User: The target is a DUF3240 domain-containing protein from Halothiobacillus.

Target sequence: MTPNAVRLDLISPRELEADLTDWLTEHQPEAPLLVTHVNGHNDASRPMTIAEQVAGTLPLIRLSLTTNEETARRLLASLATDYAGSGVRWSMWPVETGRV

Starting nanobody, numbered sequentially along the chain: QVQLQESGGGLVQAGGSLRLSCAASGHTFSIRAMGWFRQAPGKEREFVGAILRRSGFTSYADSVKDRFTISRDNAKNTVYLEMNNLKPEDTAVYYCAALPESRPGPSRLGRYDYWGQGTQVTVSS

Folding the sequences together gives this model.
Amino acid sequence: MTPNAVRLDLISPRELEADLTDWLTEHQPEAPLLVTHVNGHNDASRPMTIAEQVAGTLPLIRLSLTTNEETARRLLASLATDYAGSGVRWSMWPVETGRV
Amino acid sequence: QVQLQESGGGLVQAGGSLRLSCAASGHTFSIRAMGWFRQAPGKEREFVGAILRRSGFTSYADSVKDRFTISRDNAKNTVYLEMNNLKPEDTAVYYCAALPESRPGPSRLGRYDYWGQGTQVTVSS
């Protein structure tokens, strides 16, 4: 059991997937990263294309990793600088985690 | 290995528009993103906006969002900064910069290795 573990989620426009994946790998090379493709509703992170207006959703990704709170806070501080103006959002919550 | 040349600066009245160009040459396939930065007299250079080469994704500083638009012409290796509803506060030297493929994080000035010479934009009231 990892004490004080948190799950950190980043929600990003899909166009940033490769860049953010590279960025997270640079900052956390040992942490497994999960990427989920999602469709955002009521998301105003950027103007929608015609196809997106027809679909009513914005294509997003969710990037998830598990770490400790101190590391997550440092990542978020760097993210705010490295991706200012990009519309990347974050959330974190405590988790119990393990491996078999 | 990458050279950048800005053009299109000048004097414009408040509320006016300008379009800056940045032509890139050399090893442009090694570029992750193109960025625009600006430096007003007596201030530090600041992020304006960037465009990712592969996806075309654009991001903007809050101070210019909804007024400035970045676009590109990949055939000419050129990016553009279209500036509308200009304000005196936008007066600065505008720099084009290129982010190498090895460095993600297109909003951070210190990750950019290649810089143009800058072009002056002056917005009169």

All structures and binding changes here are computational predictions, unconfirmed by measurement.

For the first trial, briefly: F57S/S107A and binding?

Expert: Predicted binding is greatly impaired, and the nanobody has no reliable placement. In the starting design, its F57 in CDR2 rests against target P13, E15, L16 and S86, while its S107 in CDR3 hydrogen-bonds to the backbone of target D82 and A84. The mutations remove a ring and a hydroxyl together, so this trial cannot say which matters.

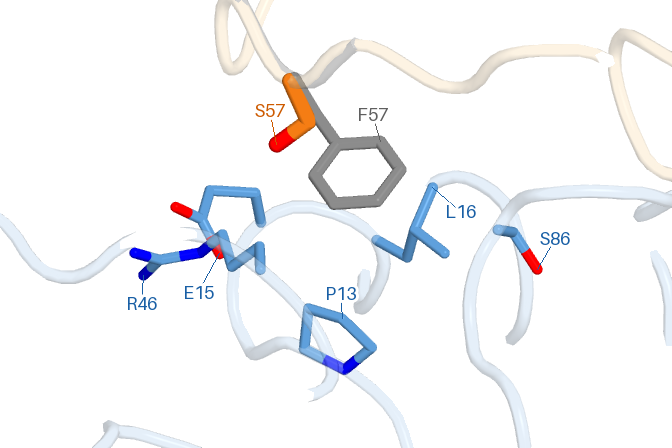
F57S overlaid on the earlier pose near target P13, E15, L16 and S86, with the old side chain gray, the new one orange and target residues blue. These views use one predicted model apiece and draw its polar contacts as dashes; the text goes by what most predictions agree on, which may be fewer bonds.

User: What does S55R/G105Y do to the strength of the complex?

Expert: It is predicted to weaken it severely, leaving the binding mode uncertain. Binder S55 originally touches target E15, and the backbone of binder G105 hydrogen-bonds to target D19 and Y83. A tyrosine may not fit where the loop runs so close, though the arginine could also contribute.

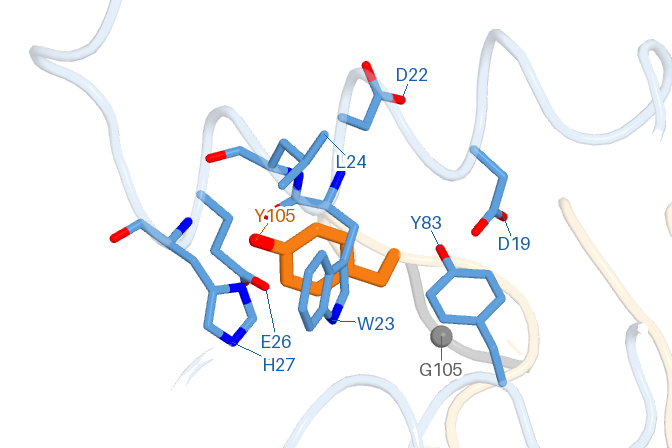
G105Y overlaid on the earlier pose, with target D19, W23 and Y83.

User: Is P106G/R111K a gain, a loss or neutral for binding?

Expert: A large predicted loss, with no dependable docking. In the starting CDR3, P106 lies against target Y83, and R111 forms salt bridges with target E26 and D82. Glycine may loosen the loop, and lysine keeps the charge but lacks arginine's broad hydrogen-bonding group. Either could be responsible.

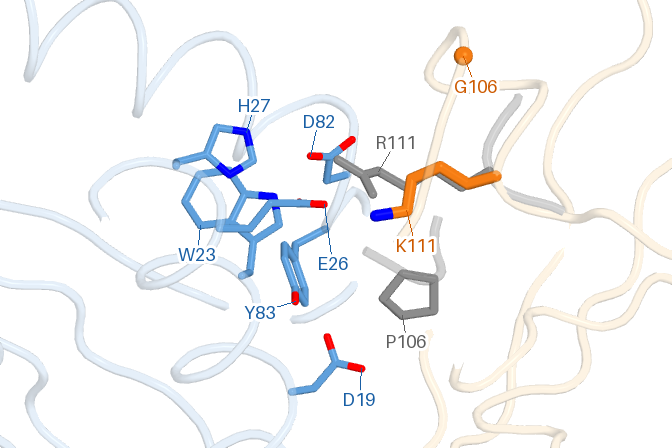
P106G/R111K overlaid on the earlier pose, with target E26, D82 and Y83.

User: Does F57V make the binder stick better to the target?

Expert: No, predicted binding is far worse, and the model cannot settle on a placement. This mutation stands alone, so it shows the importance of binder F57. Valine is hydrophobic too, but probably too short to cover target P13, E15, L16 and S86 as the ring does.

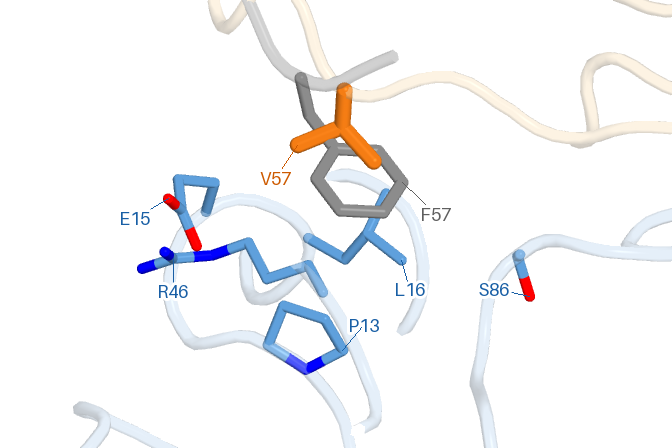
F57V with target P13, E15, L16 and S86.

User: Is S107Y an improvement over the best design so far?

Expert: No, it is a big predicted step backward, with no trustworthy arrangement of the complex. Binder S107 nestles against target Y83 and A84, its backbone bonded to that of target D82. A bulky ring would likely force these backbones apart. The starting design remains the best so far.

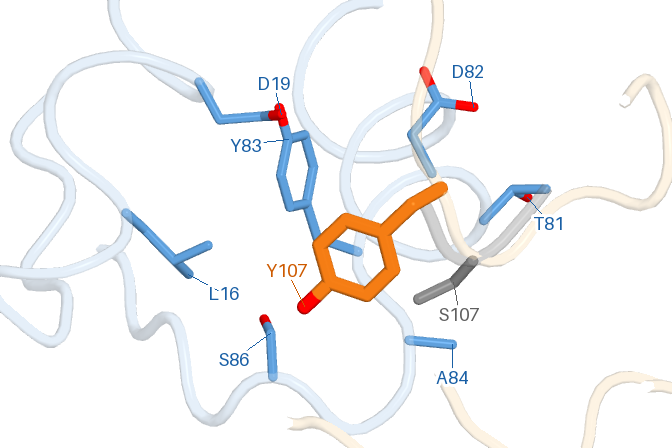
S107Y overlaid on the earlier pose, with target D82, Y83 and A84.

User: How about F29S/P104T and binding?

Expert: Predicted binding improves, and both mutations carry forward. Binder P104 sits against target D19, D22 and W23. The threonine keeps the D22 and W23 contacts and adds a hydrogen bond to target E26, which proline cannot donate. Binder L52 now reaches target D19, while binder G105 loses its bond to D19 and binder R111 its salt bridge to E26.

Position 29 in CDR1 has no lasting target contact before or after. Threonine is therefore the more visible explanation, but its effect is not isolated.

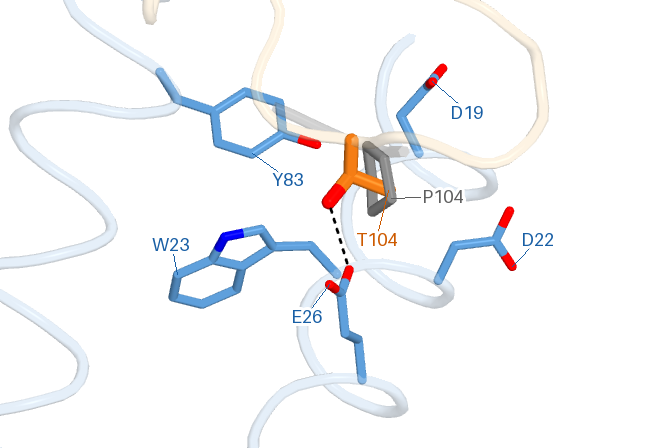
P104T with target D19, D22, W23 and E26.

User: How does F57M affect the strength of the complex?

Expert: It weakens it in the prediction. In the best design so far, binder F57 touches target P13, E15, L16, R46 and S86. Methionine holds on to P13, E15 and L16 but loses R46 and S86. A flexible chain seems an incomplete substitute for a flat ring.

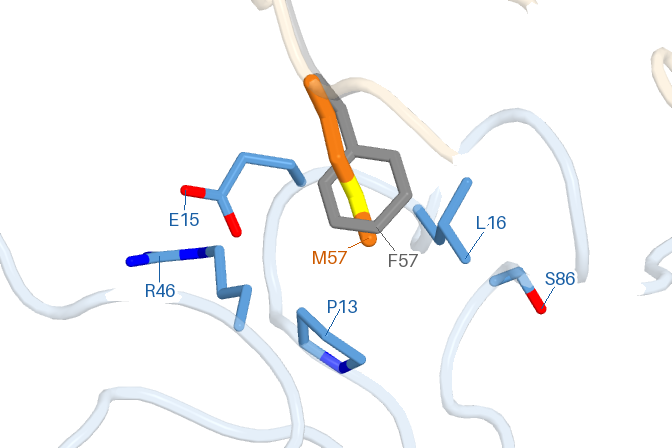
F57M with target P13, E15, L16, R46 and S86.

User: Label S59F as a gain, a loss or neutral for binding.

Expert: A predicted gain, and it is kept. Binder S59 in CDR2 touches only target S86, whereas phenylalanine spreads across G85 and S86. Those small residues plausibly leave room for a ring to bury more surface. The gain comes even though binder F57 gives up S86 and binder R32 loses some packing against target D19.

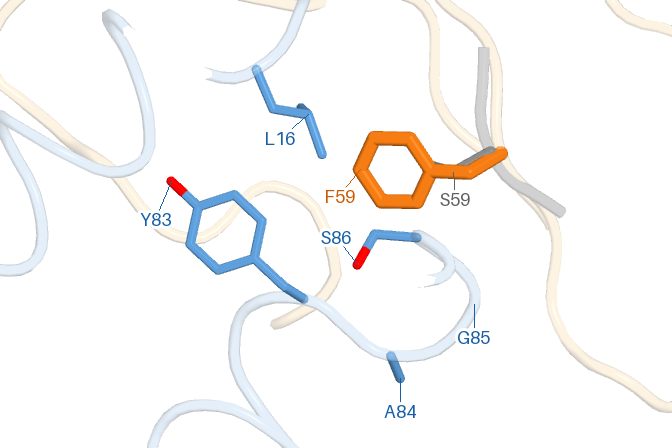
S59F with target G85 and S86.

User: Does L52H/S107N help the binder hold the target?

Expert: No, predicted binding becomes much worse. At binder position 52 in CDR2, histidine trades leucine's packing against target D19 for a hydrogen bond, and binder R32 regains its packing there. Binder N107 still bonds to the backbone of target A84 but loses the backbone-to-backbone bond with D82. Disturbing that close pairing may be the cost, although histidine could share the blame.

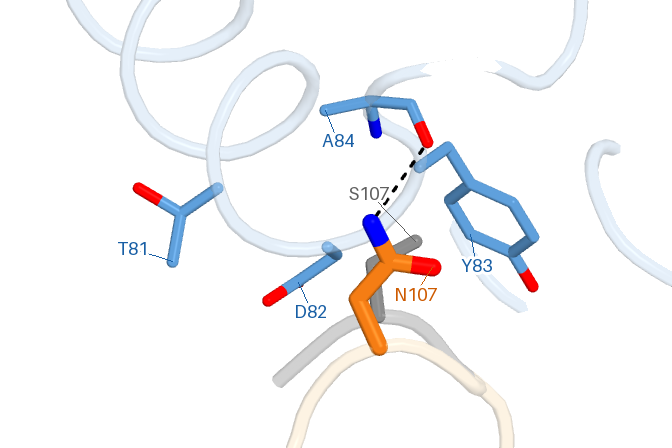
S107N with target D82, Y83 and A84.

User: Does S55L/S107D improve on the best design so far?

Expert: No, it is a major predicted setback, and the nanobody's position becomes uncertain. Binder S55 normally meets target E15, and binder S107 bonds to the backbone of target D82 and A84. Aspartate would put extra bulk and a negative charge beside D82 and the backbone carbonyls, a likely mismatch. The effect of leucine cannot be separated from this.

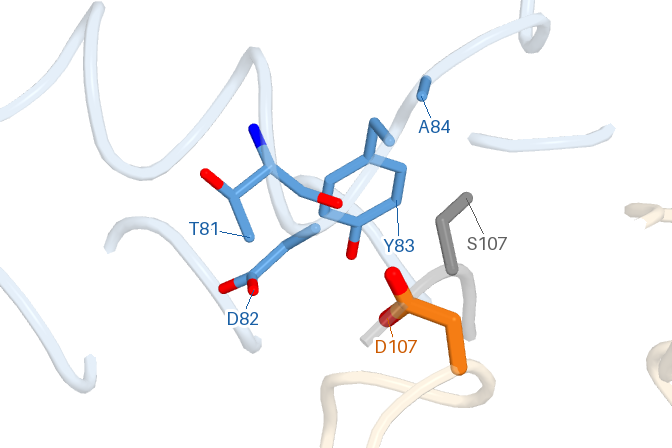
S107D overlaid on the earlier pose, with target D82, Y83 and A84.

User: In short, F57Y/G105S and binding?

Expert: No real predicted effect, so neither is kept. Binder Y57 preserves the ring's contacts with target P13, E15, L16 and R46 and adds a hydrogen bond to the backbone of S86. Binder G105 only grazes target W23, D82 and Y83 in this design. Serine there hydrogen-bonds to D82, but binder R111 loses its salt bridge to that residue, so gains and losses may cancel.

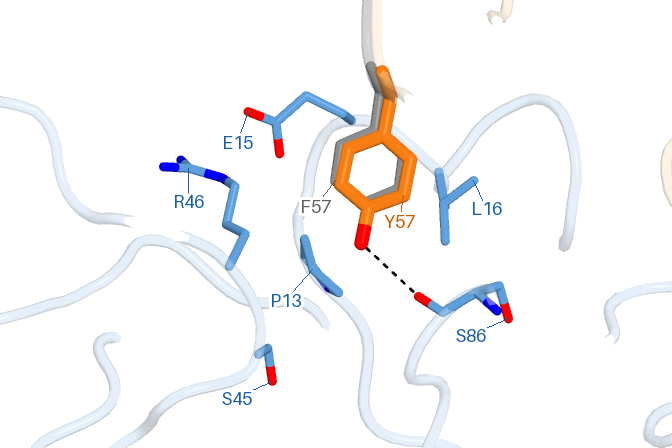
F57Y with target P13, E15, L16, R46 and S86.

User: What does L52I/R108N do to the complex?

Expert: It is predicted to strengthen it, and both mutations join the best design so far. Binder I52 keeps leucine's contact with target D19 and also reaches L16, perhaps because its branching suits that hydrophobic spot. In CDR3, N108 stays against target T81 and D82, replacing arginine's salt bridge to D82 with a hydrogen bond. A positive charge appears unnecessary there, though neither mutation can be credited alone.

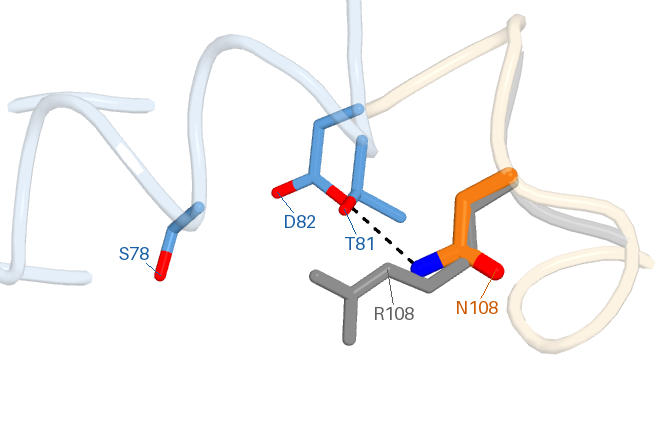
R108N with target T81 and D82.

User: Gain, loss or neutral for R32W/S55R?

Expert: A large loss in predicted binding. Binder R32 in CDR1 forms salt bridges with target D19 and D22. Tryptophan touches and hydrogen-bonds to D19 but cannot pair with the charges. Binder R55 hardly meets target E15, despite their opposite charges. Losing R32 is a plausible cause, but S55R also appears in an earlier heavy loss, so both are suspect.

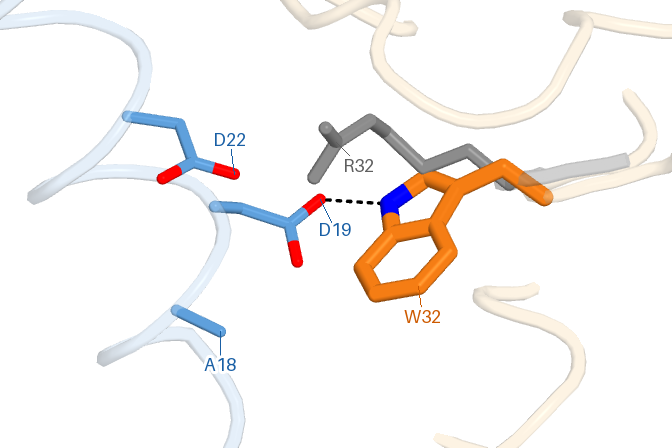
R32W with target A18, D19 and D22.

User: Would P100A/R111F make the binder stick better?

Expert: No, predicted binding is worse. Binder R111 pairs with target E26 and D82 in the best design so far, while phenylalanine makes no persistent contact. Nor does binder position 100 in CDR3, before or after.

The interface also shifts. Binder R32 loses its salt bridge to target D22, and binder T104 leaves D22 and W23. New contacts from binder R32, S55 and R103 to target Y83, E15 and E26, respectively, apparently fail to compensate. The lost charge pairing may explain this, as may a loop reshaped by removing proline.

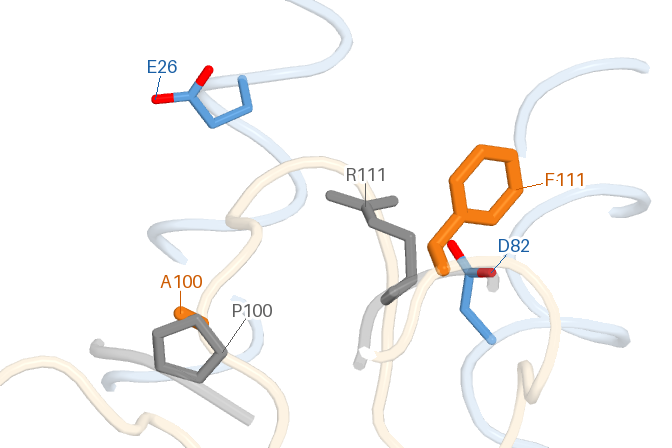
P100A/R111F with target E26 and D82.

User: Is P106K/R111Y better than the best design so far?

Expert: No, it falls far behind in the prediction, with no convincing placement. It removes the proline that rests on target Y83 and the arginine that bridges target E26 and D82. Tyrosine cannot supply that charge, and lysine probably shapes the loop less firmly, but their separate costs are unknown.

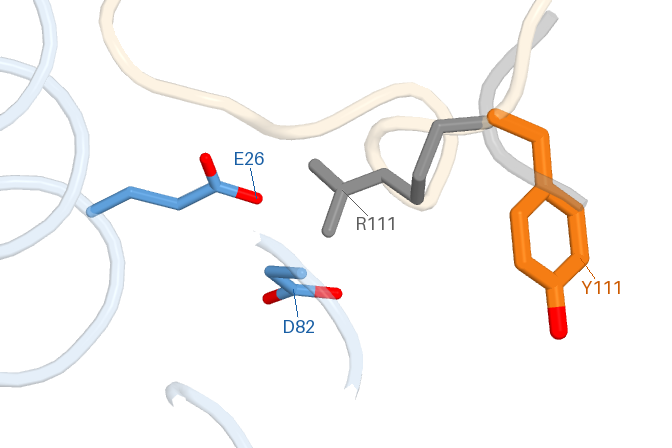
R111Y overlaid on the earlier pose, with target E26 and D82.

User: Briefly, G110S and binding?

Expert: Essentially no predicted effect, and it is not kept. Binder position 110 in CDR3 makes no sustained target contact as glycine or serine, so the added hydroxyl seems to have little to offer.

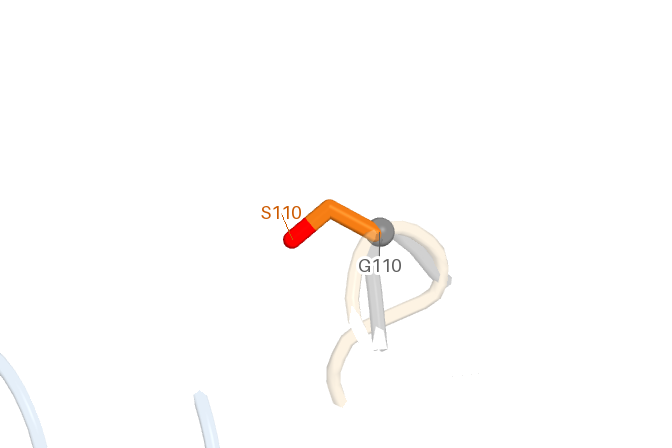
G110S, with no target residue close enough to be drawn.

User: What happens to the strength of the complex with S107I/R111K?

Expert: It drops sharply in the prediction, and no reliable binding mode emerges. Branched isoleucine probably crowds the place where binder S107 meets target D82, Y83 and A84. Lysine may also fail to span target E26 and D82 as binder R111 does, so the cause remains ambiguous.

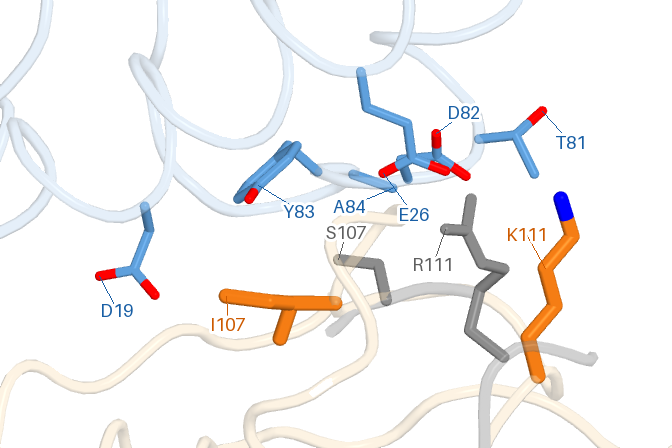
S107I/R111K overlaid on the earlier pose, with target E26, D82, Y83 and A84.

User: How would you label S107A alone: gain, loss or neutral?

Expert: Neutral in the prediction, so serine stays. Binder A107 loses the hydrogen bond to target A84 but keeps the backbone bond to D82 and the packing against Y83 and A84. Binder F59 also gains contact with Y83 and A84. Small size thus seems to matter more than the hydroxyl. This points to F57S as the main problem in the first trial, although the surrounding design differs.

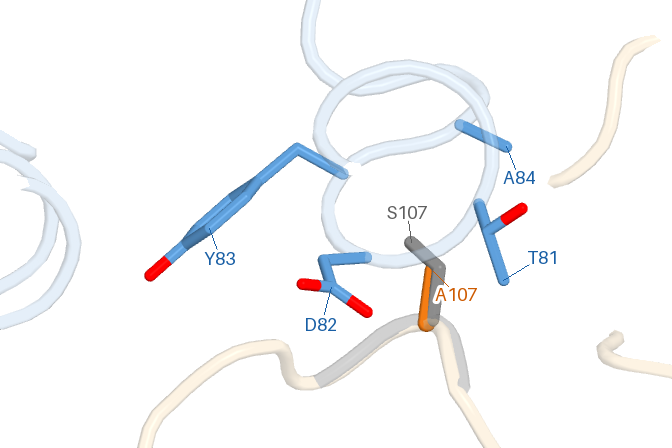
S107A with target D82, Y83 and A84.

User: Does F57Y by itself make the binder stick better?

Expert: No, predicted binding stays roughly where it is, and phenylalanine remains. Binder Y57 again covers target P13, E15, L16 and R46 and hydrogen-bonds to the backbone of S86. The ring appears to do the work, with the new bond perhaps only repaying the cost of taking a hydroxyl out of water.

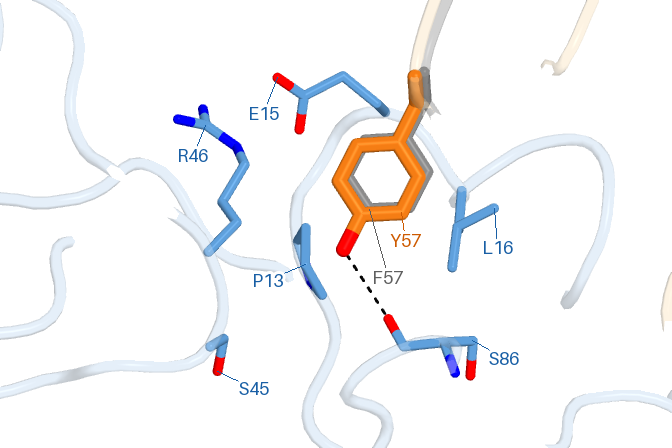
F57Y with target P13, E15, L16, R46 and S86.

User: Which design is best overall, and what does this target want from a binder?

Expert: The best carries F29S/L52I/S59F/P104T/R108N. It is predicted to bind far better than the starting design, with a confidently modelled interface.

Final sequence: QVQLQESGGGLVQAGGSLRLSCAASGHTSSIRAMGWFRQAPGKEREFVGAIIRRSGFTFYADSVKDRFTISRDNAKNTVYLEMNNLKPEDTAVYYCAALPESRTGPSNLGRYDYWGQGTQVTVSS

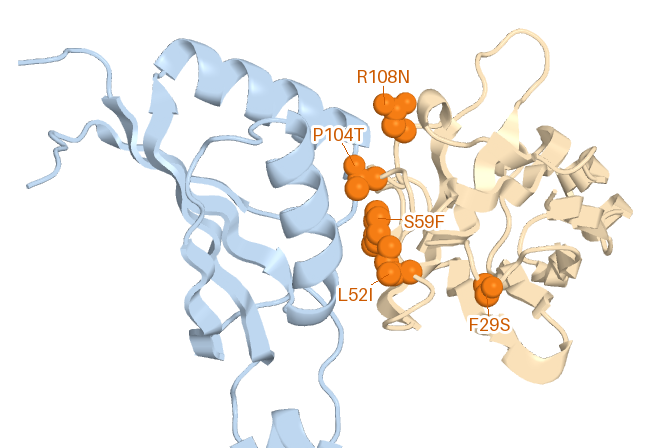
The whole final complex, with the target pale blue, the binder pale orange and side chains that differ from the start as orange spheres.

In CDR2, the predictions favor an aromatic ring at binder position 57, phenylalanine or tyrosine, over target P13, E15, L16 and R46. They favor another ring at 59, over target G85 and S86, the only gain traced to a single mutation. Isoleucine at 52 fits against target L16 and D19, and serine at 55 against E15.

In CDR3, they favor serine or alanine at 107, with its backbone bonded to that of target D82. Binder G105 and P106 sit by target Y83. Binder T104 rests against target D22 and W23 and hydrogen-bonds to E26, while binder N108 hydrogen-bonds to D82. The target's acidic residues appear well served by arginine at binder position 32, for D19 and D22, and at 111, for E26 and D82.

The predictions argue most clearly against losing the ring at binder position 57 or adding bulk at 107. On weaker evidence, from paired mutations, they also discourage large side chains at 55 and 105, histidine at 52, and replacing R32, P106 or R111.